Nanobody variants against a bacterial NUDIX hydrolase

The target is a bacterial NUDIX hydrolase, from an enzyme family that typically cleaves nucleoside diphosphate derivatives.

Target sequence: MAPSDPLAEEVLETRYLYQGRILDLRVAKVALPNGRTAQREIVEHGEVAAIVPIDENGRVLLVRQFRIALGRETLEIPAGGLDPGEKPEEAAQRELQEETGYKAAQLHRLGGFYVSPGYCTEFIHVFLAQGLYPSGGHPADDEAIHPLWLPLPEALEMANTGRLDDAKTVIGLLWAARSLGTR

The binder is a nanobody whose loops CDR1, CDR2 and CDR3 supply its binding surface.

Starting sequence: EVQLVESGGGLVQPGGSLRLSCAASGRTIRFYAMAWFRQAPGQEREFVAGIYRYKGTTLYADSVRGRFTNSRDNSKNTLYLQMNSLRAEDTAVYYCAAIRHGGGRRRIIPEFFDYWGQGTLVTVSS

The site spans target residues 19–24, 44–46, 81–98 and 136–143, a mixture of loop, strand and helix. Numbering is sequential along each chain and follows no antibody scheme. All structures and binding outcomes here are computed, and none has been measured. Each variant is made from the best design so far, called the parent, and compared with it.

1. How do G103S and R105P, both in CDR3, alter the way the binder recognises the target? The starting design has no reliable modelled position on the target, so neither old residue has known contacts. Recognition is predicted to improve. S103 rests against the target's I22, while P105 only grazes the target's R21. Replacing glycine and introducing proline both restrict a backbone, so the pair may steady the loop, though their effects cannot be separated. This variant becomes the parent.

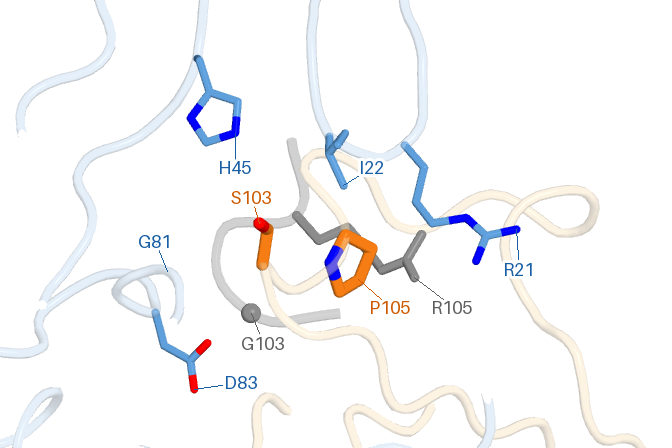
G103S and R105P beside the target's R21, I22 and D83, with old side chains gray, new ones orange and target residues blue. Here and below, any dashes link polar atoms that lie close in one sampled model; the text counts only contacts that most of the models share.

2. What would you expect from Y54R in CDR2 together with S103F? Y54 lies against the target's D83, G85, E86 and E90, hydrogen bonding to E90 and, through its own backbone, to D83. S103 touches the target's I22. Expect weaker binding, probably. R54 only brushes D83 and E86, and F103 finds no lasting contact. The binder's F31 gains contact with the target's Q97, but hydrogen bonds to the target's H138 and D141 disappear. Acidic neighbours alone do not seem to ensure a place for arginine, although either mutation could be responsible. The parent stays.

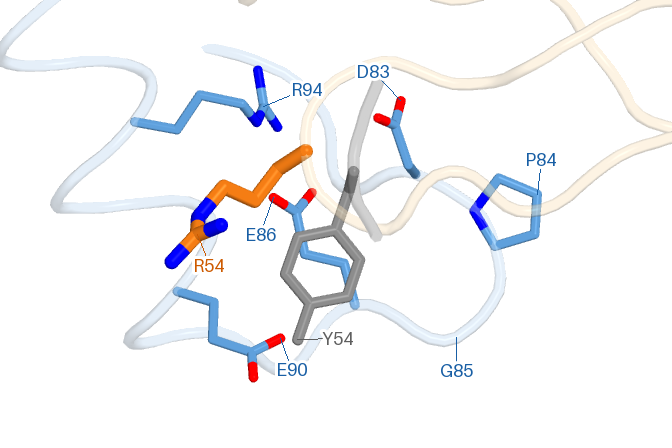
Y54R with the target's D83, G85, E86 and E90.

3. What is the effect on affinity of Y54H, R100M and F112W? Y54 has the contacts just described. In CDR3, R100 lies against the target's E98, P139 and A140 and hydrogen bonds to the backbone of H138 and P139, while F112 rests on the target's G20 and R21. Predicted affinity decreases sharply, and the binder can no longer be placed with confidence. Methionine cannot replace arginine's hydrogen bonds, and both rings change size, but no single cause can be picked out. The parent is kept.

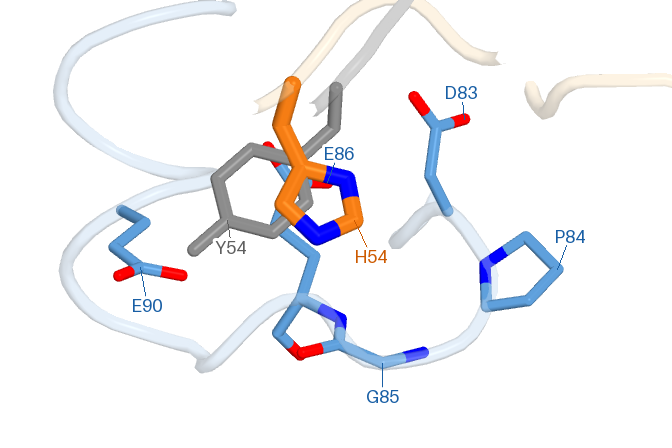
Y54H with the target's D83, G85, E86 and E90.

4. In short, what is the expected effect of F31R in CDR1 with H101R and F113M in CDR3? F31 touches the target's E98 and G137. H101 lies against the target's R21, I22 and D142, hydrogen bonding to D142, and F113 has no steady partner. The mutations are expected to enhance binding. R101 hydrogen bonds to the backbone of the target's H138 and touches A140, R31 skims Q97, G137 and H138, and M113 remains unengaged. The binder's K55 and F112 gain hydrogen bonds to the target's G85 and R21 respectively, while its I99 and R100 lose contacts. Added positive charge may suit this acidic surface, but the gain belongs to the three together. All are carried forward.

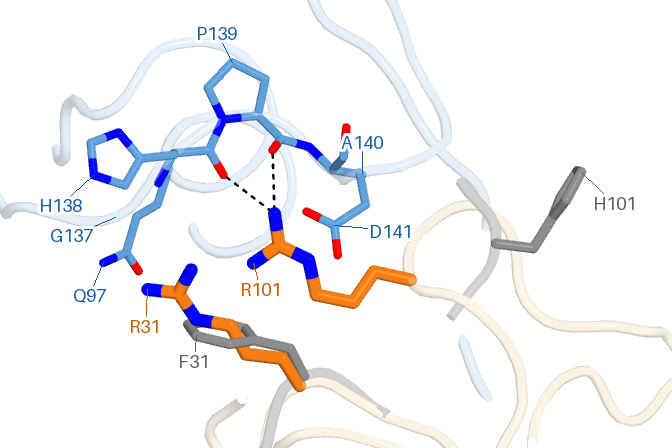
H101R and F31R near the target's Q97, H138, A140 and D141, with the old binder laid onto the new pose.

5. What impact does A33S have on binding strength? A33, in CDR1, makes no consistent contact with the target. Binding strength is predicted to increase. S33 only just reaches the target's D83, but the binder's K55 now meets the target's E90, and the binder's R107 rests against the target's Q19 and hydrogen bonds to its backbone. The serine's own contact explains little, so it may help by adjusting how the loops sit. This variant is the new parent.

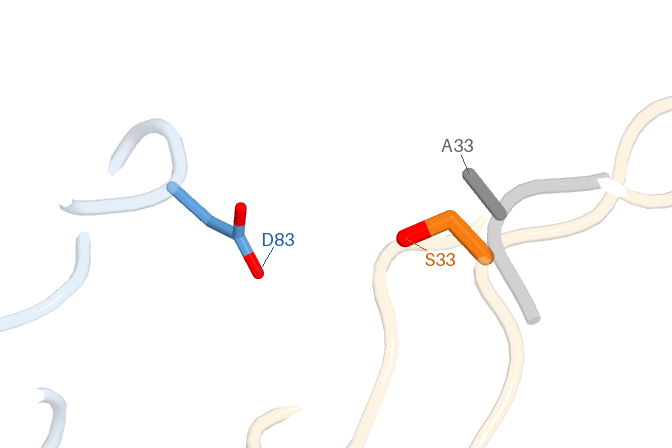
A33S beside the target's D83.

6. Are T57V and G104S tolerated without loss of affinity? T57, in CDR2, hydrogen bonds to the backbone of the target's P84, and G104, in CDR3, lightly touches the target's R21 and I22. Yes, predicted affinity is about unchanged. Valine lacks threonine's hydroxyl and only grazes P84, whereas S104 meets the target's G81 and hydrogen bonds to D83. The binder's K55 also loses contact with the target's E90, and its R101 loses a hydrogen bond to the target's E98 backbone. Gains and losses may cancel. Neither mutation is kept.

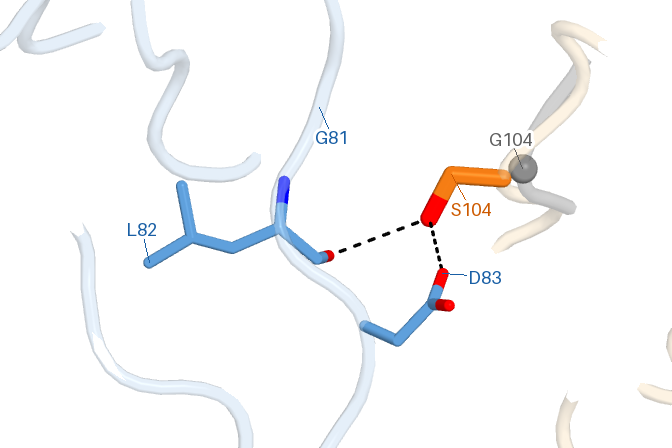
G104S with the target's G81, L82 and D83.

7. How do R27Y and R106A alter recognition? R27, in CDR1, forms a salt bridge with the target's D141. R106, in CDR3, lies along the target's I22, L23, D24 and E44, forms salt bridges with both acids, and makes a backbone-to-backbone hydrogen bond with R21. Recognition is predicted to worsen greatly. Y27 has no stable contact, and A106 scarcely reaches R21. Removing charge pairs at both ends of the site is a likely cause, along with alanine's inability to cover the surface that arginine does. The parent stands.

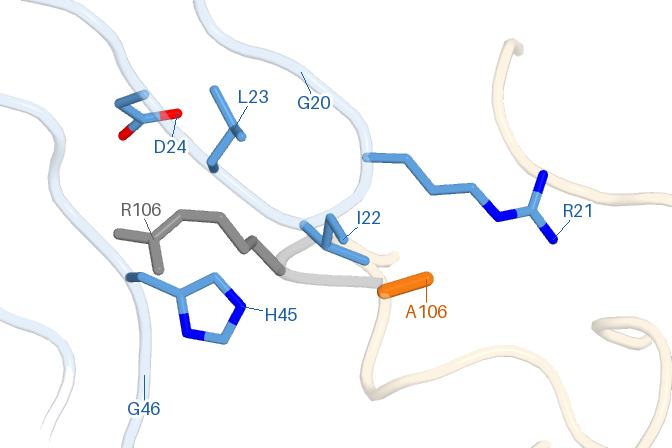
R106A with the target's R21, I22, L23 and D24.

8. What would you expect if R53H and Y54D were made in CDR2? R53 forms salt bridges with the target's D83 and E95 while lying against the like-charged R94. In the current parent, Y54 rests on the target's R94 and E98 and hydrogen bonds to E98. Expect much weaker binding, in all likelihood. The binder shifts: H53 hydrogen bonds to D83 and touches E86 and R94 without either salt bridge, and D54 engages nothing. The binder's R27 and K55 lose their links to the target's D141 and G85 respectively. Trading a positive charge for a negative one probably suits these acids poorly. The variant is set aside.

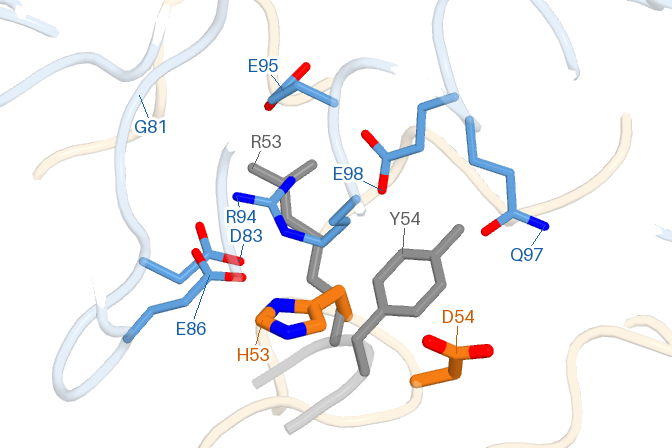
R53H and Y54D with the target's D83, R94, E95 and E98.

9. What do Y32F, Y54E and R107V do to affinity? Y32, in CDR1, has no steady contact, and Y54 rests on the target's R94 and E98. R107, in CDR3, hydrogen bonds to the backbone of the target's Q19 and G20 and forms a salt bridge with D24. Modelled affinity falls steeply, and no dependable binding position remains. Glutamate may be repelled by E98, and valine has neither arginine's reach nor its charge, but the three effects are entangled. The parent is retained.

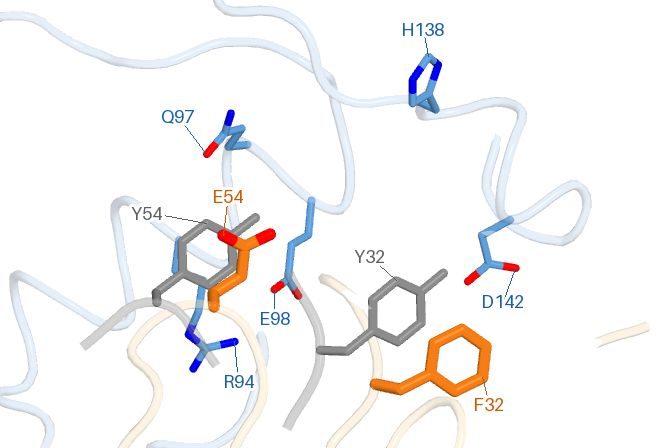
Y54E and Y32F with the target's R94, Q97, E98 and H138.

10. Briefly, how are Y52R, Y54T and F112T expected to affect binding? Y52, in CDR2, lies against the target's D83 and P84, and Y54 against R94 and E98. F112 covers the target's G20 and R21, with a backbone hydrogen bond to R21. The mutations are expected to diminish binding severely, leaving the binder's placement uncertain. Three aromatic rings go at once, so lost packing is a plausible reason, though it cannot be assigned to any one of them. None is carried forward.

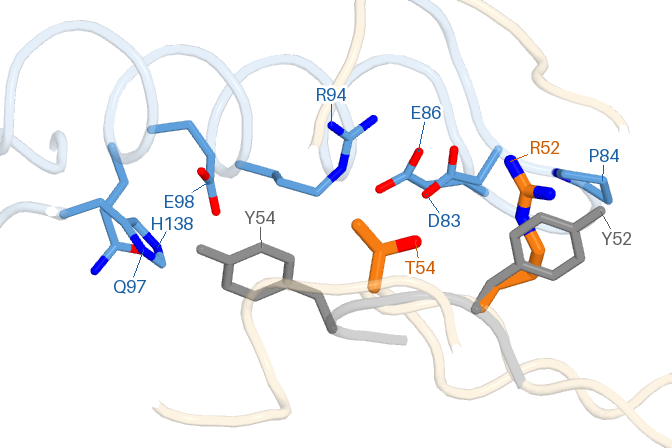
Y54T and Y52R near the target's D83, P84, R94 and E98, with the variant laid onto the earlier design's pose.

11. What is the impact of R101E on binding strength? In this parent, R101 lies against the target's E98 and H138, hydrogen bonding to H138 and to the E98 backbone and forming a salt bridge with the E98 side chain. Predicted binding strength decreases greatly. E101 loses these contacts and sits near the target's D141, another negative charge, while the binder's Y52, R53 and R107 each give up a contact. Since this mutation is made alone, it strongly suggests that the position needs arginine's charge and hydrogen bond donors. The parent stays.

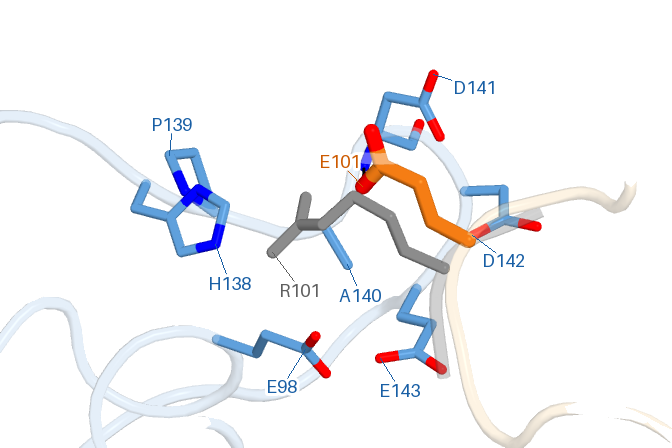
R101E with the target's E98, H138, D141 and D142.

12. Are R31K and R53P tolerated without loss of affinity? R31 lightly touches the target's Q97, E98, G136 and H138, and R53 bridges to the target's D83 and E95. No, much of the predicted affinity is lost. K31 still brushes E98 and H138, but P53 only grazes D83. The binder's Y52, Y54 and K55 lose contacts, and new ones to the target's D141 and E86 do not compensate. Proline removes the salt bridges and may distort CDR2, although the lysine could also contribute. Both mutations are dropped.

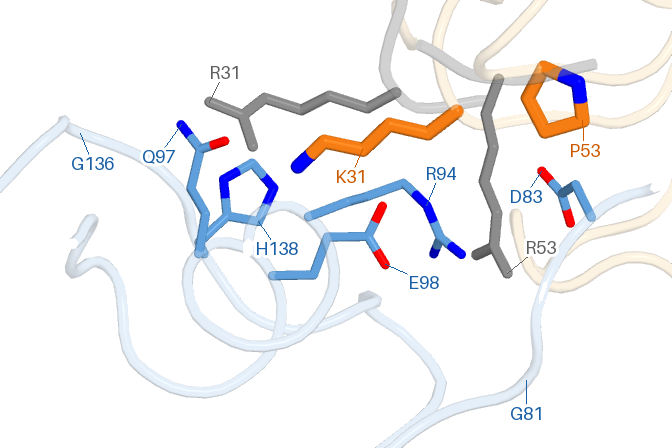
R53P and R31K with the target's D83, R94, E98 and H138.

13. How does recognition change with R31S, Y52F and R101Y? R31 skims the target around Q97 and H138, Y52 touches the target's D83 and P84, and R101 holds the target's E98 and H138. Modelled recognition becomes far worse. S31 has no lasting contact, F52 keeps only P84, and Y101 moves to the target's R21 and D142. The binder's R100 takes over bonds to E98 and H138, but its R27 loses the salt bridge to the target's D141. The exchange appears unable to make up for two missing arginines and a hydroxyl. The parent is unchanged.

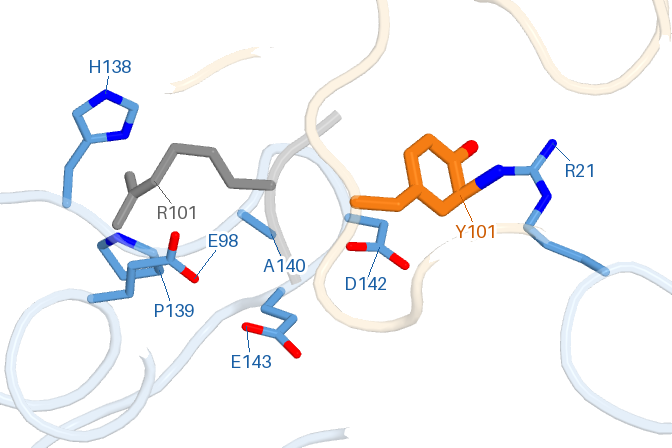
R101Y with the target's R21, E98, H138 and D142.

14. What would you expect from R106Y alone? R106 runs along the target's R21 to D24 and pairs its charge with D24 and E44. Expect far weaker binding, probably. Y106 gives up all these contacts and merely brushes the target's D83. The binder's R100 gains contact with the target's A140, but Y52, R53 and K55 in CDR2 each lose one. With both alanine and tyrosine failing to hold this patch, it seems to call for a long, positive side chain rather than bulk alone. The parent remains.

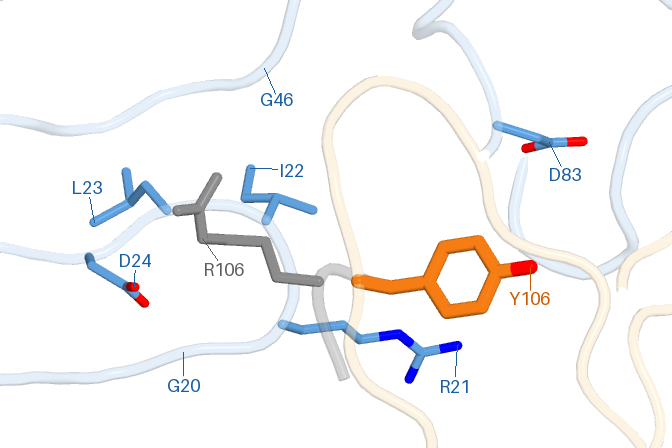
R106Y with the target's R21, I22, L23, D24 and D83.

15. What effect does R31G have on affinity? R31 makes only glancing contact with the target's Q97, E98, G136 and H138. Predicted affinity decreases sharply. G31 has no steady contact. The binder's R100 gains the target's D141, but its Y52 loses the target's D83 and its K55 loses G85. The light contacts of R31 do not explain so large a fall. Arginine may help orient the binder in a way that lysine, serine and glycine do not, though only glycine is tried alone. The parent is kept.

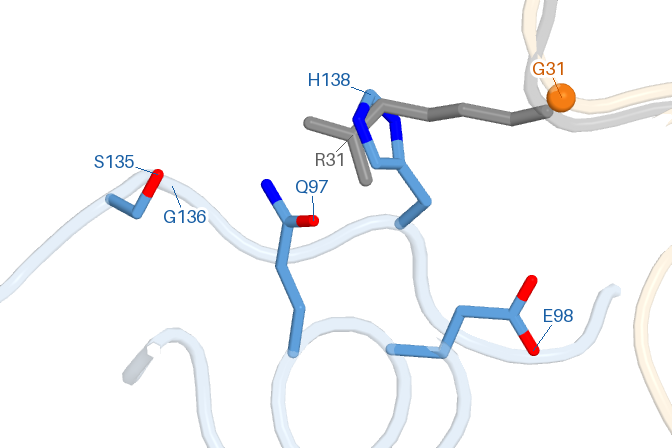
R31G with the target's Q97, E98, G136 and H138.

The best design overall is variant 5, carrying F31R, A33S, H101R, G103S, R105P and F113M. It is predicted to bind far better than the starting design, with a modelled interface of moderate confidence.

Final sequence: EVQLVESGGGLVQPGGSLRLSCAASGRTIRRYSMAWFRQAPGQEREFVAGIYRYKGTTLYADSVRGRFTNSRDNSKNTLYLQMNSLRAEDTAVYYCAAIRRGSGPRRIIPEFMDYWGQGTLVTVSS

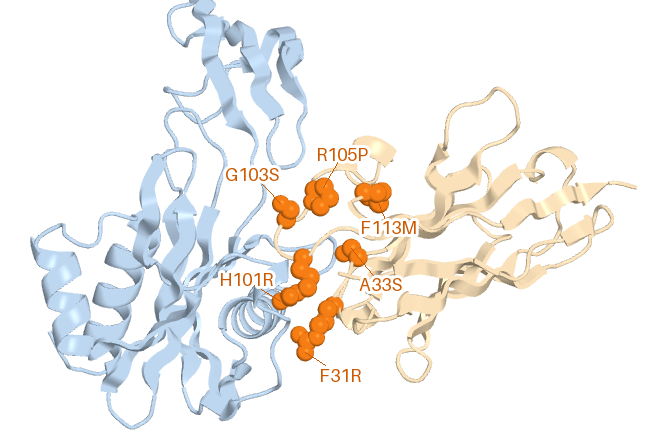
The whole final complex, with the target pale blue, the binder pale orange and side chains that differ from the start as orange spheres.

The predictions favor a binder that meets this target's acidic patches with long, positive side chains. The clearest cases are the binder's R106, against the target's D24 and E44, and R101, against E98 and H138. The binder's R31 also matters despite its light contacts. Further salt bridges join the binder's R53 to the target's D83 and E95, R27 to D141, K55 to E90 and R107 to D24, though none is tested alone. The charges are reversed where the binder's D114 pairs with the target's R21.

The models also favor keeping the binder's aromatic residues, again on evidence from combined mutations: Y52 on the target's D83 and P84, Y54 on R94 and E98, and F112 on G20 and R21. Serine is preferred to alanine at binder position 33, and S103 with P105 appears to suit CDR3. The changes to avoid are acids facing the target's E98, the loss of arginine at 31, 53, 101 or 106, and the replacement of Y54, which fares worse in every combination tried.